Q: Which surface of ribosomal RNA-processing protein 40 does this 89-residue minibinder cover? These are the two starting chains.
Target: MTSNLSDLVLPGDIISDIKSIRGVTVIGPGLRQNEEKPNTLCVSQAGKLCFKEPNMYWIEGKRHRYIPKKGDLVVGVVVKKMGDTLKVDIGSAEYASLSMLAFEGATKKQKPDVQVGNVVYAKLLNAHREMEPELVCIDSYFKAGKLGILPNDGFLINISLNLVQRLLNINNPLLRTMGKKIPYEIVLGVNGKMWLNAKKPKDIISLIGCFEMAETQTDQAISDVCKQIK
Starting binder: GDDSEEEKKKKEKFDEFFADVEEKLKELPDNPSREYMFRLLQKVIEALVQFFERFAARHPKDAEYYDEKFEELLEEFWDRYRKRRRRDR

In silico complex, binder last:
């Protein structure tokens, strides 16, 4: 499915032997067409060279790696199951661990049905720099609240940590304005991962578009655009 | 356990999602900035890839089908993006 070129590239690098479909190559951020050698791309940004079959290239820029902090509420994806311990990608340098016993009602005989690919909303229990971060999906009273496995029909996007802080501001009207036009659900992790869902897939795309626009524009400008969503 | 009826329903959901993504791409504004259009496409692609990878982890038989659908959507999106950019010059 996805072909991932793991090579790091620097500005000035030339990418050769690029793939195309009917002479078309899709070029994303960090790359530009080399006018002197038409089958090559010039790198203009440091980062990871990425490729999606059959013909799409881009540079995944600097990682805004999330630095785990105790007590943070994060969204993550289960990437590996090792006995009773799950490994969860929360966008940090290392996967976080999550015990299957750290869910409401879990016992050694009645464990939650958690699979690789599930999305979780969890709290950081431990976040030492030299140790694997540790997550839980229960509070000190063994209650989940809103923590736990999120429905599989939702979508994940990454947003900047700056946008996370703007969205967490109770006076920010963006989420409220969008909600007037589109019934939707979101779960926002302080790690910059957002789970979102809406009844219609096209509404999901509209929401993603609003968040992408919010990365670079004032909340008032975004609010005006969101009022035009049907 | 695995259930072929459940797998069919999930495949139908992916097909519906891809069709609605395609319809939504046709509704993009006539004059979006090149950078905004690419960043939107990138976020949509990332969302779809993550959705697909999570689904494939649970149901690997569907992966190849959605690869083909994803490629079709990308090609149509870029064709429309290039046409709009040329008109704006």
């Amino acid at each position: 499915m996805t072909s991932n070129l793991s090579d790091l590239v620097l500005p000035g690098d030339i990418i050769s032997d690029i793939k195309s479909i009917r002479g078309v190559t899709v070029i994303g951020p960090g790359l530009r067409q080399n006018e002197e050698k038409p089958n090559t791309l010039c790198v203009s940004q440091a980062g990871k060279l990425c490729f999606k079959e059959p013909n799409m290239y881009w540079i995944e820029g600097k990682r805004h790696r999330y630095i785990p902090k105790k007590g943070d509420l994060v969204v993550g994806v289960v990437v590996k199951k090792m006995g009773d311990t799950l490994k969860v990608d929360i966008g940090s340098a290392e996967y976080a661990s999550l015990s299957m016993l750290a869910f409401e009602g879990a016992t050694k005989k009645q464990k939650p049905d958690v699979q690789v690919g599930n999305v979780v909303y969890a709290k950081l229990l431990n976040a030492h720099r030299e140790m694997e971060p540790e997550l839980v999906c229960i509070d000190s009273y063994f209650k989940a609240g809103k923590l736990g496995i999120l429905p599989n029909d939702g979508f994940l996007i990454n947003i900047s940590l700056n946008l996370v802080q703007r969205l967490l501001n109770i006076n920010n009207p963006l989420l409220r304005t969008m909600g007037k036009k589109i019934p939707y659900e979101i779960v926002l992790g302080v790690n910059g991962k957002m789970w979102l869902n809406a009844k219609k897939p096209k509404d999901i795309i509209s929401l993603i578009g609003c968040f992408e626009m919010a990365e670079t524009q004032t909340d008032q400008a975004i609010s005006d655009v969101c009022k035009q969503i049907k | 356990g695995d259930d072929s009826e459940e797998e069919k329903k999930k495949k139908e959901k992916f097909d519906e999602f891809f069709a609605d993504v395609e319809e939504k791409l046709k509704e993009l504004p006539d004059n979006p900035s090149r950078e905004y259009m690419f960043r939107l496409l990138q976020k949509v692609i990332e969302a779809l890839v993550q959705f697909f990878e999570r689904f494939a982890a649970r149901h690997p038989k569907d992966a190849e089908y959605y690869d083909e659908k994803f490629e079709e959507l990308l090609e149509e999106f870029w064709d429309r993006y290039r046409k709009r950019r040329r008109r704006d010059r």

A: It covers a greasy groove with polar edges. The target's Ile205 and Ile208 sit on a helix beside Pro201, with Phe155 on a neighbouring strand. Around them lie acidic Glu212 and a loop, Asn152 to Gly154, that exposes backbone. The binder's helices 1 and 2 do most of the covering. Every structure here is modelled, and each binding effect is a prediction scored from those modelled interfaces, not a measurement. "The baseline" means the best design so far.

Q: The first variant combines p.Arg58Tyr, p.Asp67Ser and p.Leu74Ala. Arg58, on helix 2, lies against the target's Asn152; Asp67 and Leu74, on helix 3, have no lasting target contact. How would you characterise the binding outcome?

A: Impaired binding is predicted, so the baseline stays. The model doesn't settle on a placement, so no new contacts can be read. Losing arginine's charge and reach at 58 may contribute, but the three swaps can't be separated.

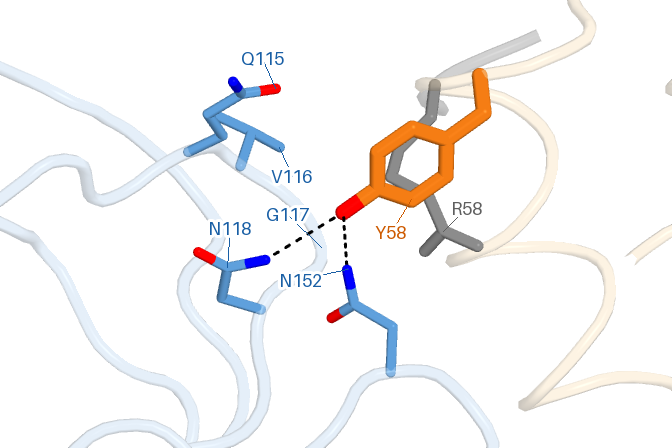
Close-up of p.Arg58Tyr, with the old side chain in gray, the new one in orange, and the target's Gln115, Val116, Gly117, Asn118 and Asn152 in blue. Each close-up shows one of several predicted models, with close polar atoms joined by dashes; a bond that most other predictions lack is treated as absent in the text.

Q: Next, p.Glu71Asn alone. Glu71 is on helix 3 and has no lasting contact with the target. What is the change in predicted affinity?

A: Predicted affinity holds about steady, and the swap is not carried forward. Asn71 makes no lasting contact either. The modelled pose shifts: the binder's Lys13 gains a hydrogen bond to the backbone of Asp153, while Lys24 leaves Lys202. A site that stays off the target probably has little direct say.

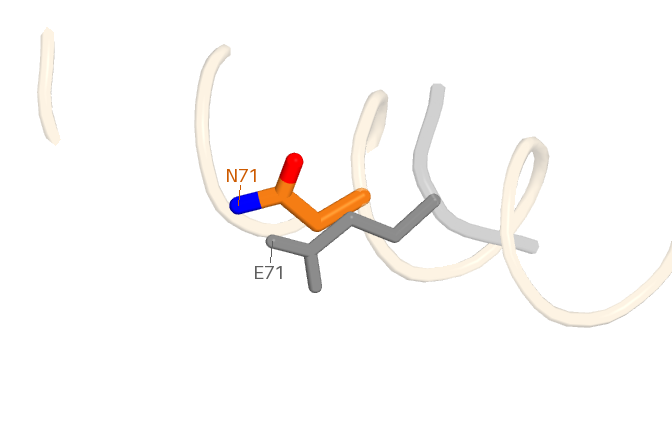
Close-up of p.Glu71Asn, with the old binder laid onto the new pose and no target residue close enough to be drawn.

Q: From the same baseline, take p.Tyr36Trp, p.Leu48Val and p.Glu71Trp. Tyr36, on helix 2, hydrogen-bonds to the backbone of Gly209 and touches Glu212 and Met213. Leu48 only grazes Phe155, and Glu71 is free. Is the effect positive, negative or null?

A: Null, by prediction, so none is kept. The binder sits differently: Trp36 and Val48 have no lasting contact, while Trp71 reaches Lys202 and Ile205. The large aromatic's new contacts may offset what position 36 loses.

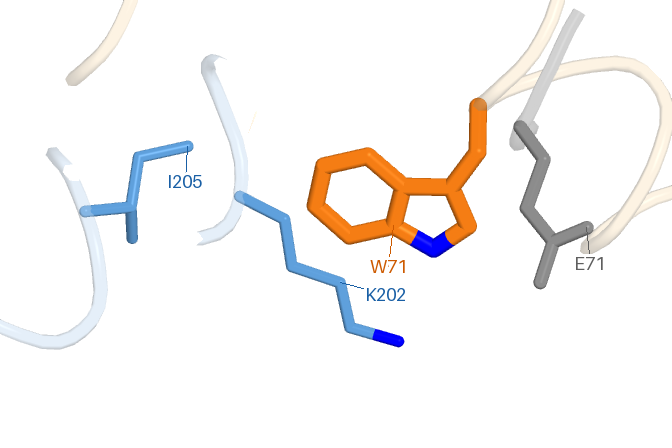
Close-up of p.Glu71Trp, with the old binder laid onto the new pose and the target's Lys202 and Ile205 drawn.

Q: The next variant pairs p.Phe17Tyr with p.Tyr36Leu. Phe17, on helix 1, sits against Phe155 and Pro201, and Tyr36 has the contacts just described. Is it predicted to improve on the baseline?

A: No, it is a large step backward, and the baseline stands. No reliable placement emerges, so there are no new contacts to compare. Tyrosine brings a polar hydroxyl to a greasy patch, and leucine can't make a side-chain hydrogen bond to Gly209. Either could hurt.

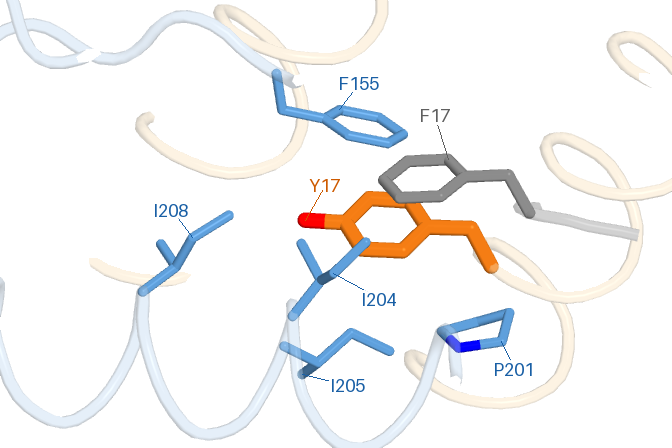
Close-up of p.Phe17Tyr, with the target's Phe155, Pro201, Ile204, Ile205 and Ile208 drawn.

Q: Now p.Lys10Met, p.Lys13Arg and p.Tyr81Arg. Lys10 and Lys13 are on helix 1 and Tyr81 on helix 3, all without lasting contacts in the baseline. If these were made, would binding suffer?

A: No, binding is predicted to improve, and all three swaps enter the new baseline. Arg13 hydrogen-bonds to Asn197 and to the backbone of Asp153, Ala198 and Lys199, and it lies against Phe155. Met10 rests on Asn152; Arg81 stays free. Arginine's several hydrogen-bonding groups probably suit this exposed backbone, though the trio was scored together. The pose also shifts, bringing Phe17 onto Ile204 and Ile205 but costing Lys24 its hydrogen bond to Ser206.

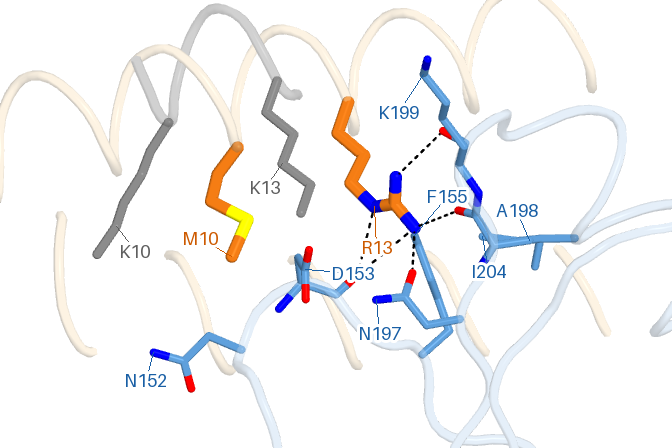
Close-up of p.Lys13Arg and p.Lys10Met, with the target's Asn152, Asp153, Phe155, Asn197, Ala198, Lys199 and Ile204 drawn.

Q: On that new baseline, take p.Glu6Leu with p.Arg58Ser. Glu6, on helix 1, hydrogen-bonds to Asn152; Arg58 now brushes Gln115 and Asn152 lightly. Would this be an affinity-maturing change?

A: No, it is predicted to erode affinity, so both swaps are dropped. Neither new residue keeps a lasting contact, and the pose shifts. Leucine's side chain can't hydrogen-bond and serine is much shorter than arginine, so both edges of the contact plausibly weaken.

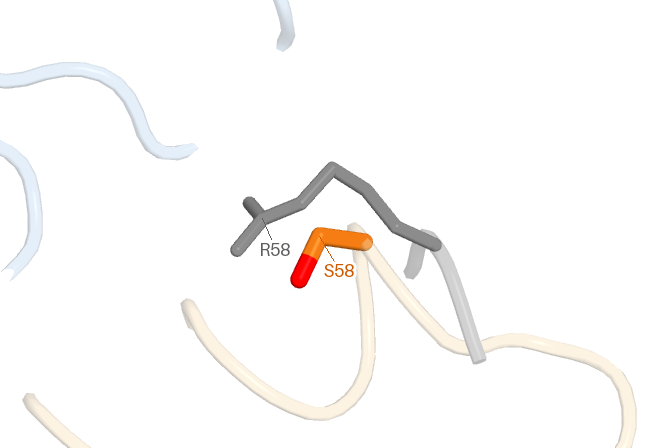
Close-up of p.Arg58Ser, with the old binder laid onto the new pose and no target residue close enough to be drawn.

Q: A single swap, p.Arg54Lys. Arg54, on helix 2, lies against Gly117 and Val119 and hydrogen-bonds to the backbone of Asn152 and Gly154. What is the binding outcome?

A: Strongly impaired binding is predicted, and Arg54 stays. The model no longer gives a trustworthy placement. Because this swap stands alone, the loss belongs to it. Lysine keeps the positive charge but has fewer hydrogen-bonding groups, so charge alone seems not to be enough here.

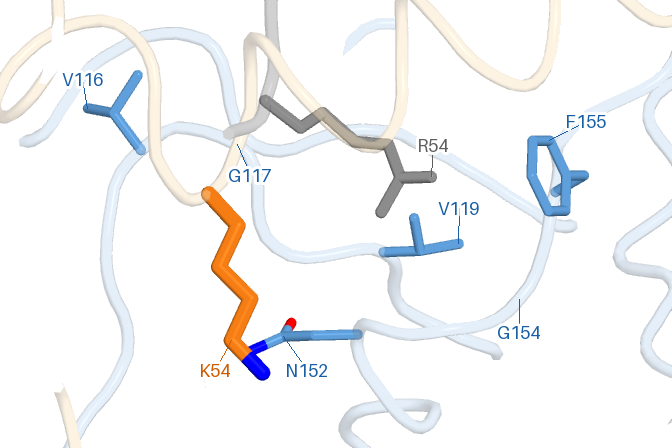
Close-up of p.Arg54Lys, laid onto the earlier design's pose, with the target's Val116, Gly117, Val119, Asn152, Gly154 and Phe155 drawn.

Q: Next come p.Phe17Asp, p.Val44Ile and p.Arg54Phe. Phe17 now touches Phe155, Pro201, Ile204 and Ile205; Val44, on helix 2, touches Ile205 and Ile208; Arg54 is as before. How does predicted affinity change?

A: Predicted affinity falls by a large margin, and the baseline is unchanged. Again no dependable placement results. Aspartate puts a charge among greasy residues, and phenylalanine can't replace arginine's hydrogen bonds. Those two are the likelier culprits, but the mild change at 44 can't be judged.

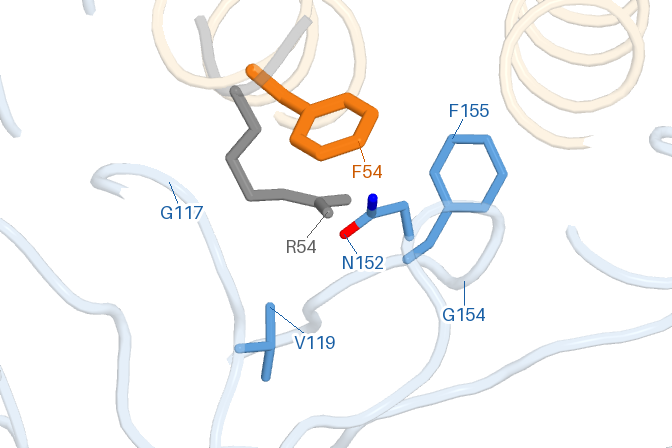
Close-up of p.Arg54Phe, laid onto the earlier design's pose, with the target's Gly117, Val119, Asn152, Gly154 and Phe155 drawn.

Q: Another single swap, p.Lys43Arg. Lys43, on helix 2, hydrogen-bonds to the backbone of Asn158, forms a salt bridge with Glu212 and touches Ile208. Is the effect positive, negative or null?

A: Positive, by prediction, and Arg43 joins the baseline. It keeps the hydrogen bond and the salt bridge, and now lies along Glu212 instead of Ile208. Arginine's broader charged group may pair more fully with the acid.

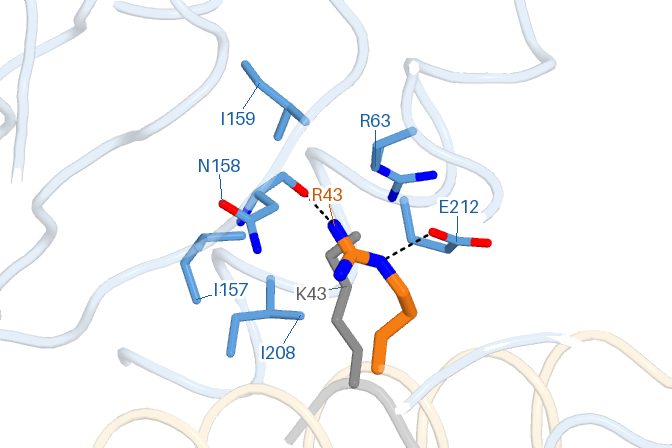
Close-up of p.Lys43Arg, with the target's Arg63, Ile157, Asn158, Ile159, Ile208 and Glu212 drawn.

Q: Now p.Leu40Ile on its own. Leu40, on helix 2, rests against Ile208. Is the variant predicted to beat the baseline?

A: No, it is a step backward, and Leu40 remains. Ile40 meets Gly209 instead of Ile208, and the pose shifts enough for Arg58 to touch Val116. The two side chains match in size and greasiness, so the difference is probably one of shape.

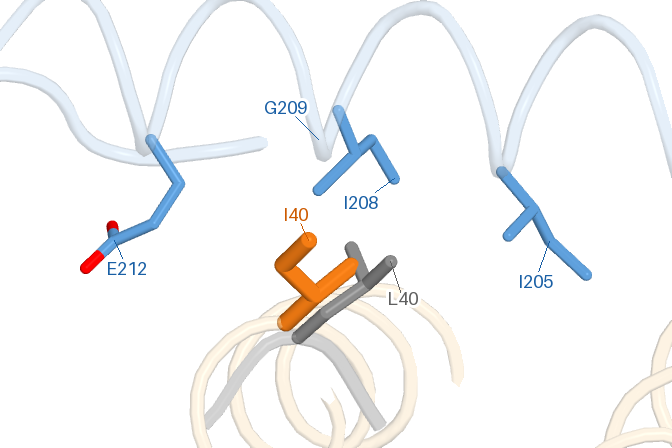
Close-up of p.Leu40Ile, with the target's Ile205, Ile208, Gly209 and Glu212 drawn.

Q: The next variant has p.Phe17Leu, p.Arg43Met and p.Phe51Ala. Phe17 and Arg43 hold the contacts already given; Phe51, on helix 2, lies against Asp153, Gly154 and Phe155. Would binding suffer?

A: Yes, binding is predicted to suffer, and nothing is carried forward. Leu17 keeps all its partners except Ile204. Met43 touches Ile208 and Glu212 but loses the hydrogen bond and salt bridge, and Ala51 keeps only Phe155. The uncharged methionine and small alanine plausibly cost more than the leucine, but this variant can't prove it.

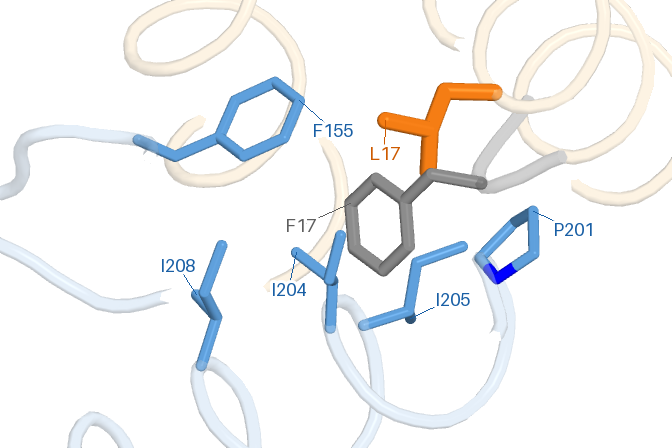
Close-up of p.Phe17Leu, with the target's Phe155, Pro201, Ile204, Ile205 and Ile208 drawn.

Q: Take p.Ala47Ile with p.Ala57Leu, both on helix 2. Ala47 sits lightly near Phe155, Leu156, Ile157 and Ile208, and Ala57 lightly near Val116. Do these swaps mature affinity?

A: No, they are predicted to erode it, so both alanines stay. Ile47 and Leu57 do make firmer greasy contacts, but the pose shifts: Met10 leaves Asn152, and Arg39 loses its salt bridge with Glu212. The added bulk may push the helix out of a good fit.

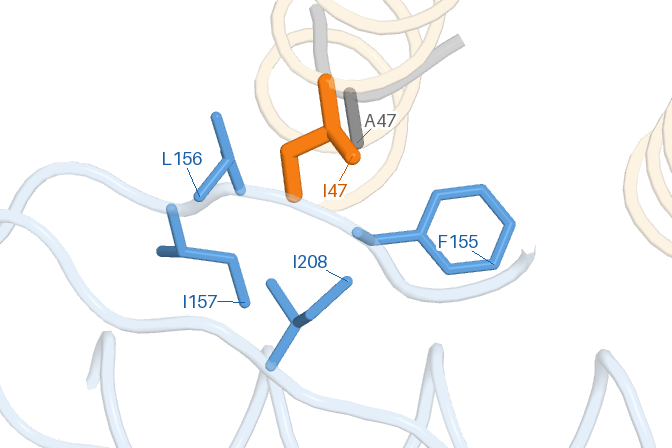
Close-up of p.Ala47Ile, with the old binder laid onto the new pose and the target's Phe155, Leu156, Ile157 and Ile208 drawn.

Q: Next, p.Asp20Glu, p.Gln42Leu and p.Ala56Lys. Asp20, on helix 1, touches Lys202; Gln42, on helix 2, touches Leu8; Ala56, also on helix 2, is free. What is the binding outcome?

A: Improved binding is predicted, and all three swaps enter the baseline. Glu20 reaches Pro201, Lys202 and Ile205, Leu42 lightly meets the target's Ala46, and Lys56 stays free. Glu6 also gains a hydrogen bond to the backbone of Asn152. Glutamate's extra length probably helps it span more of the helix, though the gain is shared.

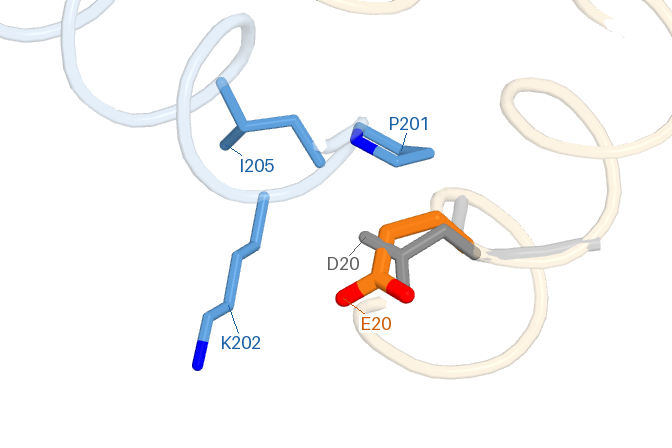
Close-up of p.Asp20Glu, with the old binder laid onto the new pose and the target's Pro201, Lys202 and Ile205 drawn.

Q: Now p.Arg82Glu and p.Arg85Tyr, both on helix 3 and both without lasting contacts. How does predicted affinity change?

A: Predicted affinity falls, and both arginines stay. The new residues touch nothing lasting, and Tyr36 even gains a hydrogen bond to the backbone of Gly209. The contacts don't explain this result.

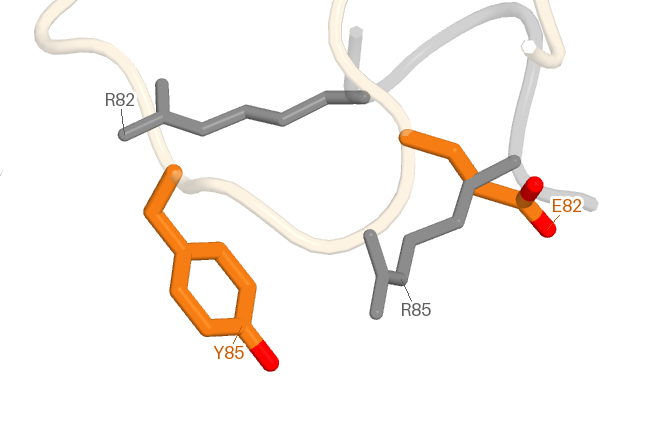
Close-up of p.Arg85Tyr and p.Arg82Glu, with the old binder laid onto the new pose and no target residue close enough to be drawn.

Q: Three swaps on helix 1: p.Glu6Lys, p.Glu16Asn and p.Lys24Arg. Glu6 hydrogen-bonds to the backbone of Asn152, Glu16 grazes Pro201, and Lys24 touches Ile205. Positive, negative or null?

A: About null, by prediction, so the baseline stays. Lys6 loses Asn152, while Asn16 and Arg24 keep their predecessors' partners and Arg13 settles against Phe155. That gain may offset the loss at 6.

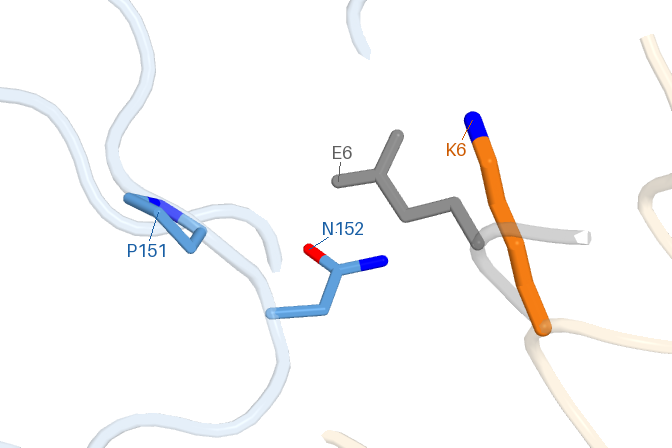
Close-up of p.Glu6Lys, with the target's Pro151 and Asn152 drawn.

Q: Then p.Glu6Asp with p.Phe17Leu. Glu6 still bonds to Asn152, and Phe17 touches Phe155, Pro201, Ile204 and Ile205. Is this predicted to improve on the baseline?

A: Yes, an improvement, and both swaps are kept. Asp6 still hydrogen-bonds to Asn152, and Leu17 keeps all four partners. Arg13 gains Phe155, Glu16 gains Pro201, and Tyr36 bonds to the backbone of Gly209; Glu20 loses Pro201. Both swaps preserve the old chemistry in a smaller side chain, which may let the neighbours settle closer.

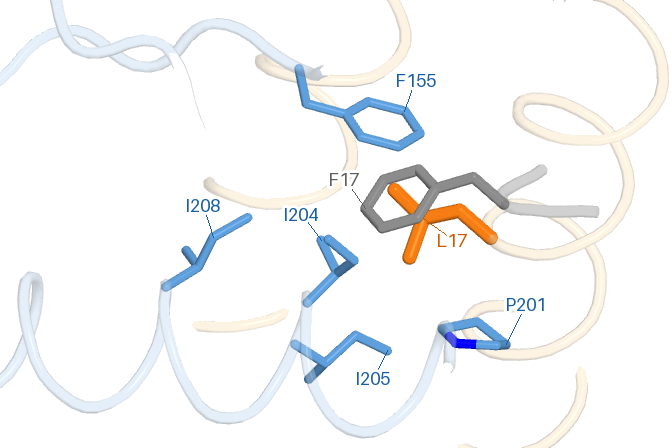
Close-up of p.Phe17Leu, with the target's Phe155, Pro201, Ile204, Ile205 and Ile208 drawn.

Q: Which design stands best at the end?

A: That last variant, predicted to bind far better than the starting design. It carries Asp6, Met10, Arg13, Leu17, Glu20, Leu42, Arg43, Lys56 and Arg81.
Final binder: GDDSEDEKKMKERFDELFAEVEEKLKELPDNPSREYMFRLLLRVIEALVQFFERFKARHPKDAEYYDEKFEELLEEFWDRRRKRRRRDR

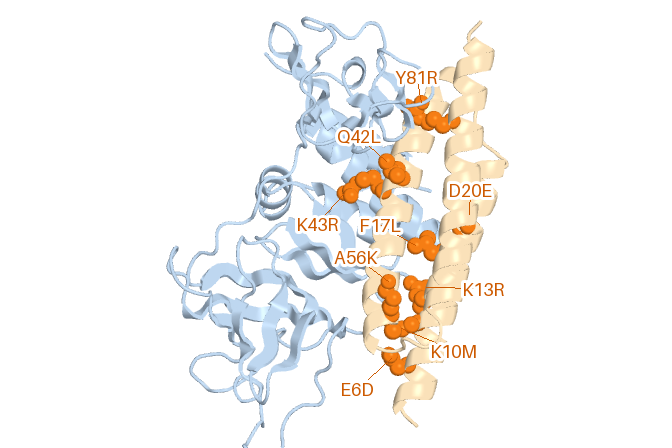
The whole final complex, with the target in pale blue, the binder in pale orange, and the side chains that differ from the start as orange spheres.

Q: So what does this target want from a binder?

A: The predictions favor a greasy centre ringed by well-placed charge. At 17, facing Phe155, Pro201, Ile204 and Ile205, they favor phenylalanine or leucine; tyrosine and aspartate appear only in variants that fall far behind, each with other swaps. At 40, leucine is favored over isoleucine, a clean single comparison.

Arginine matters most at 54, where lysine alone is predicted to be very costly. At 43, arginine beats lysine, also alone, by serving both Glu212 and the backbone of Asn158. Arg13 looks valuable along the exposed loop backbone, though it arrived with two other swaps. An acid at 6 suits Asn152, but the null result with lysine there suggests it isn't essential.

What to avoid is less certain where swaps came together: extra bulk at 47 and 57, a shrunken side chain at 51, or loss of arginine at 58. On helix 3, keep the arginines: in the final model Arg81 and Arg85 both form salt bridges with the target's Asp13. More contact isn't automatically better; the predictions favor side chains that add contacts without disturbing the pose.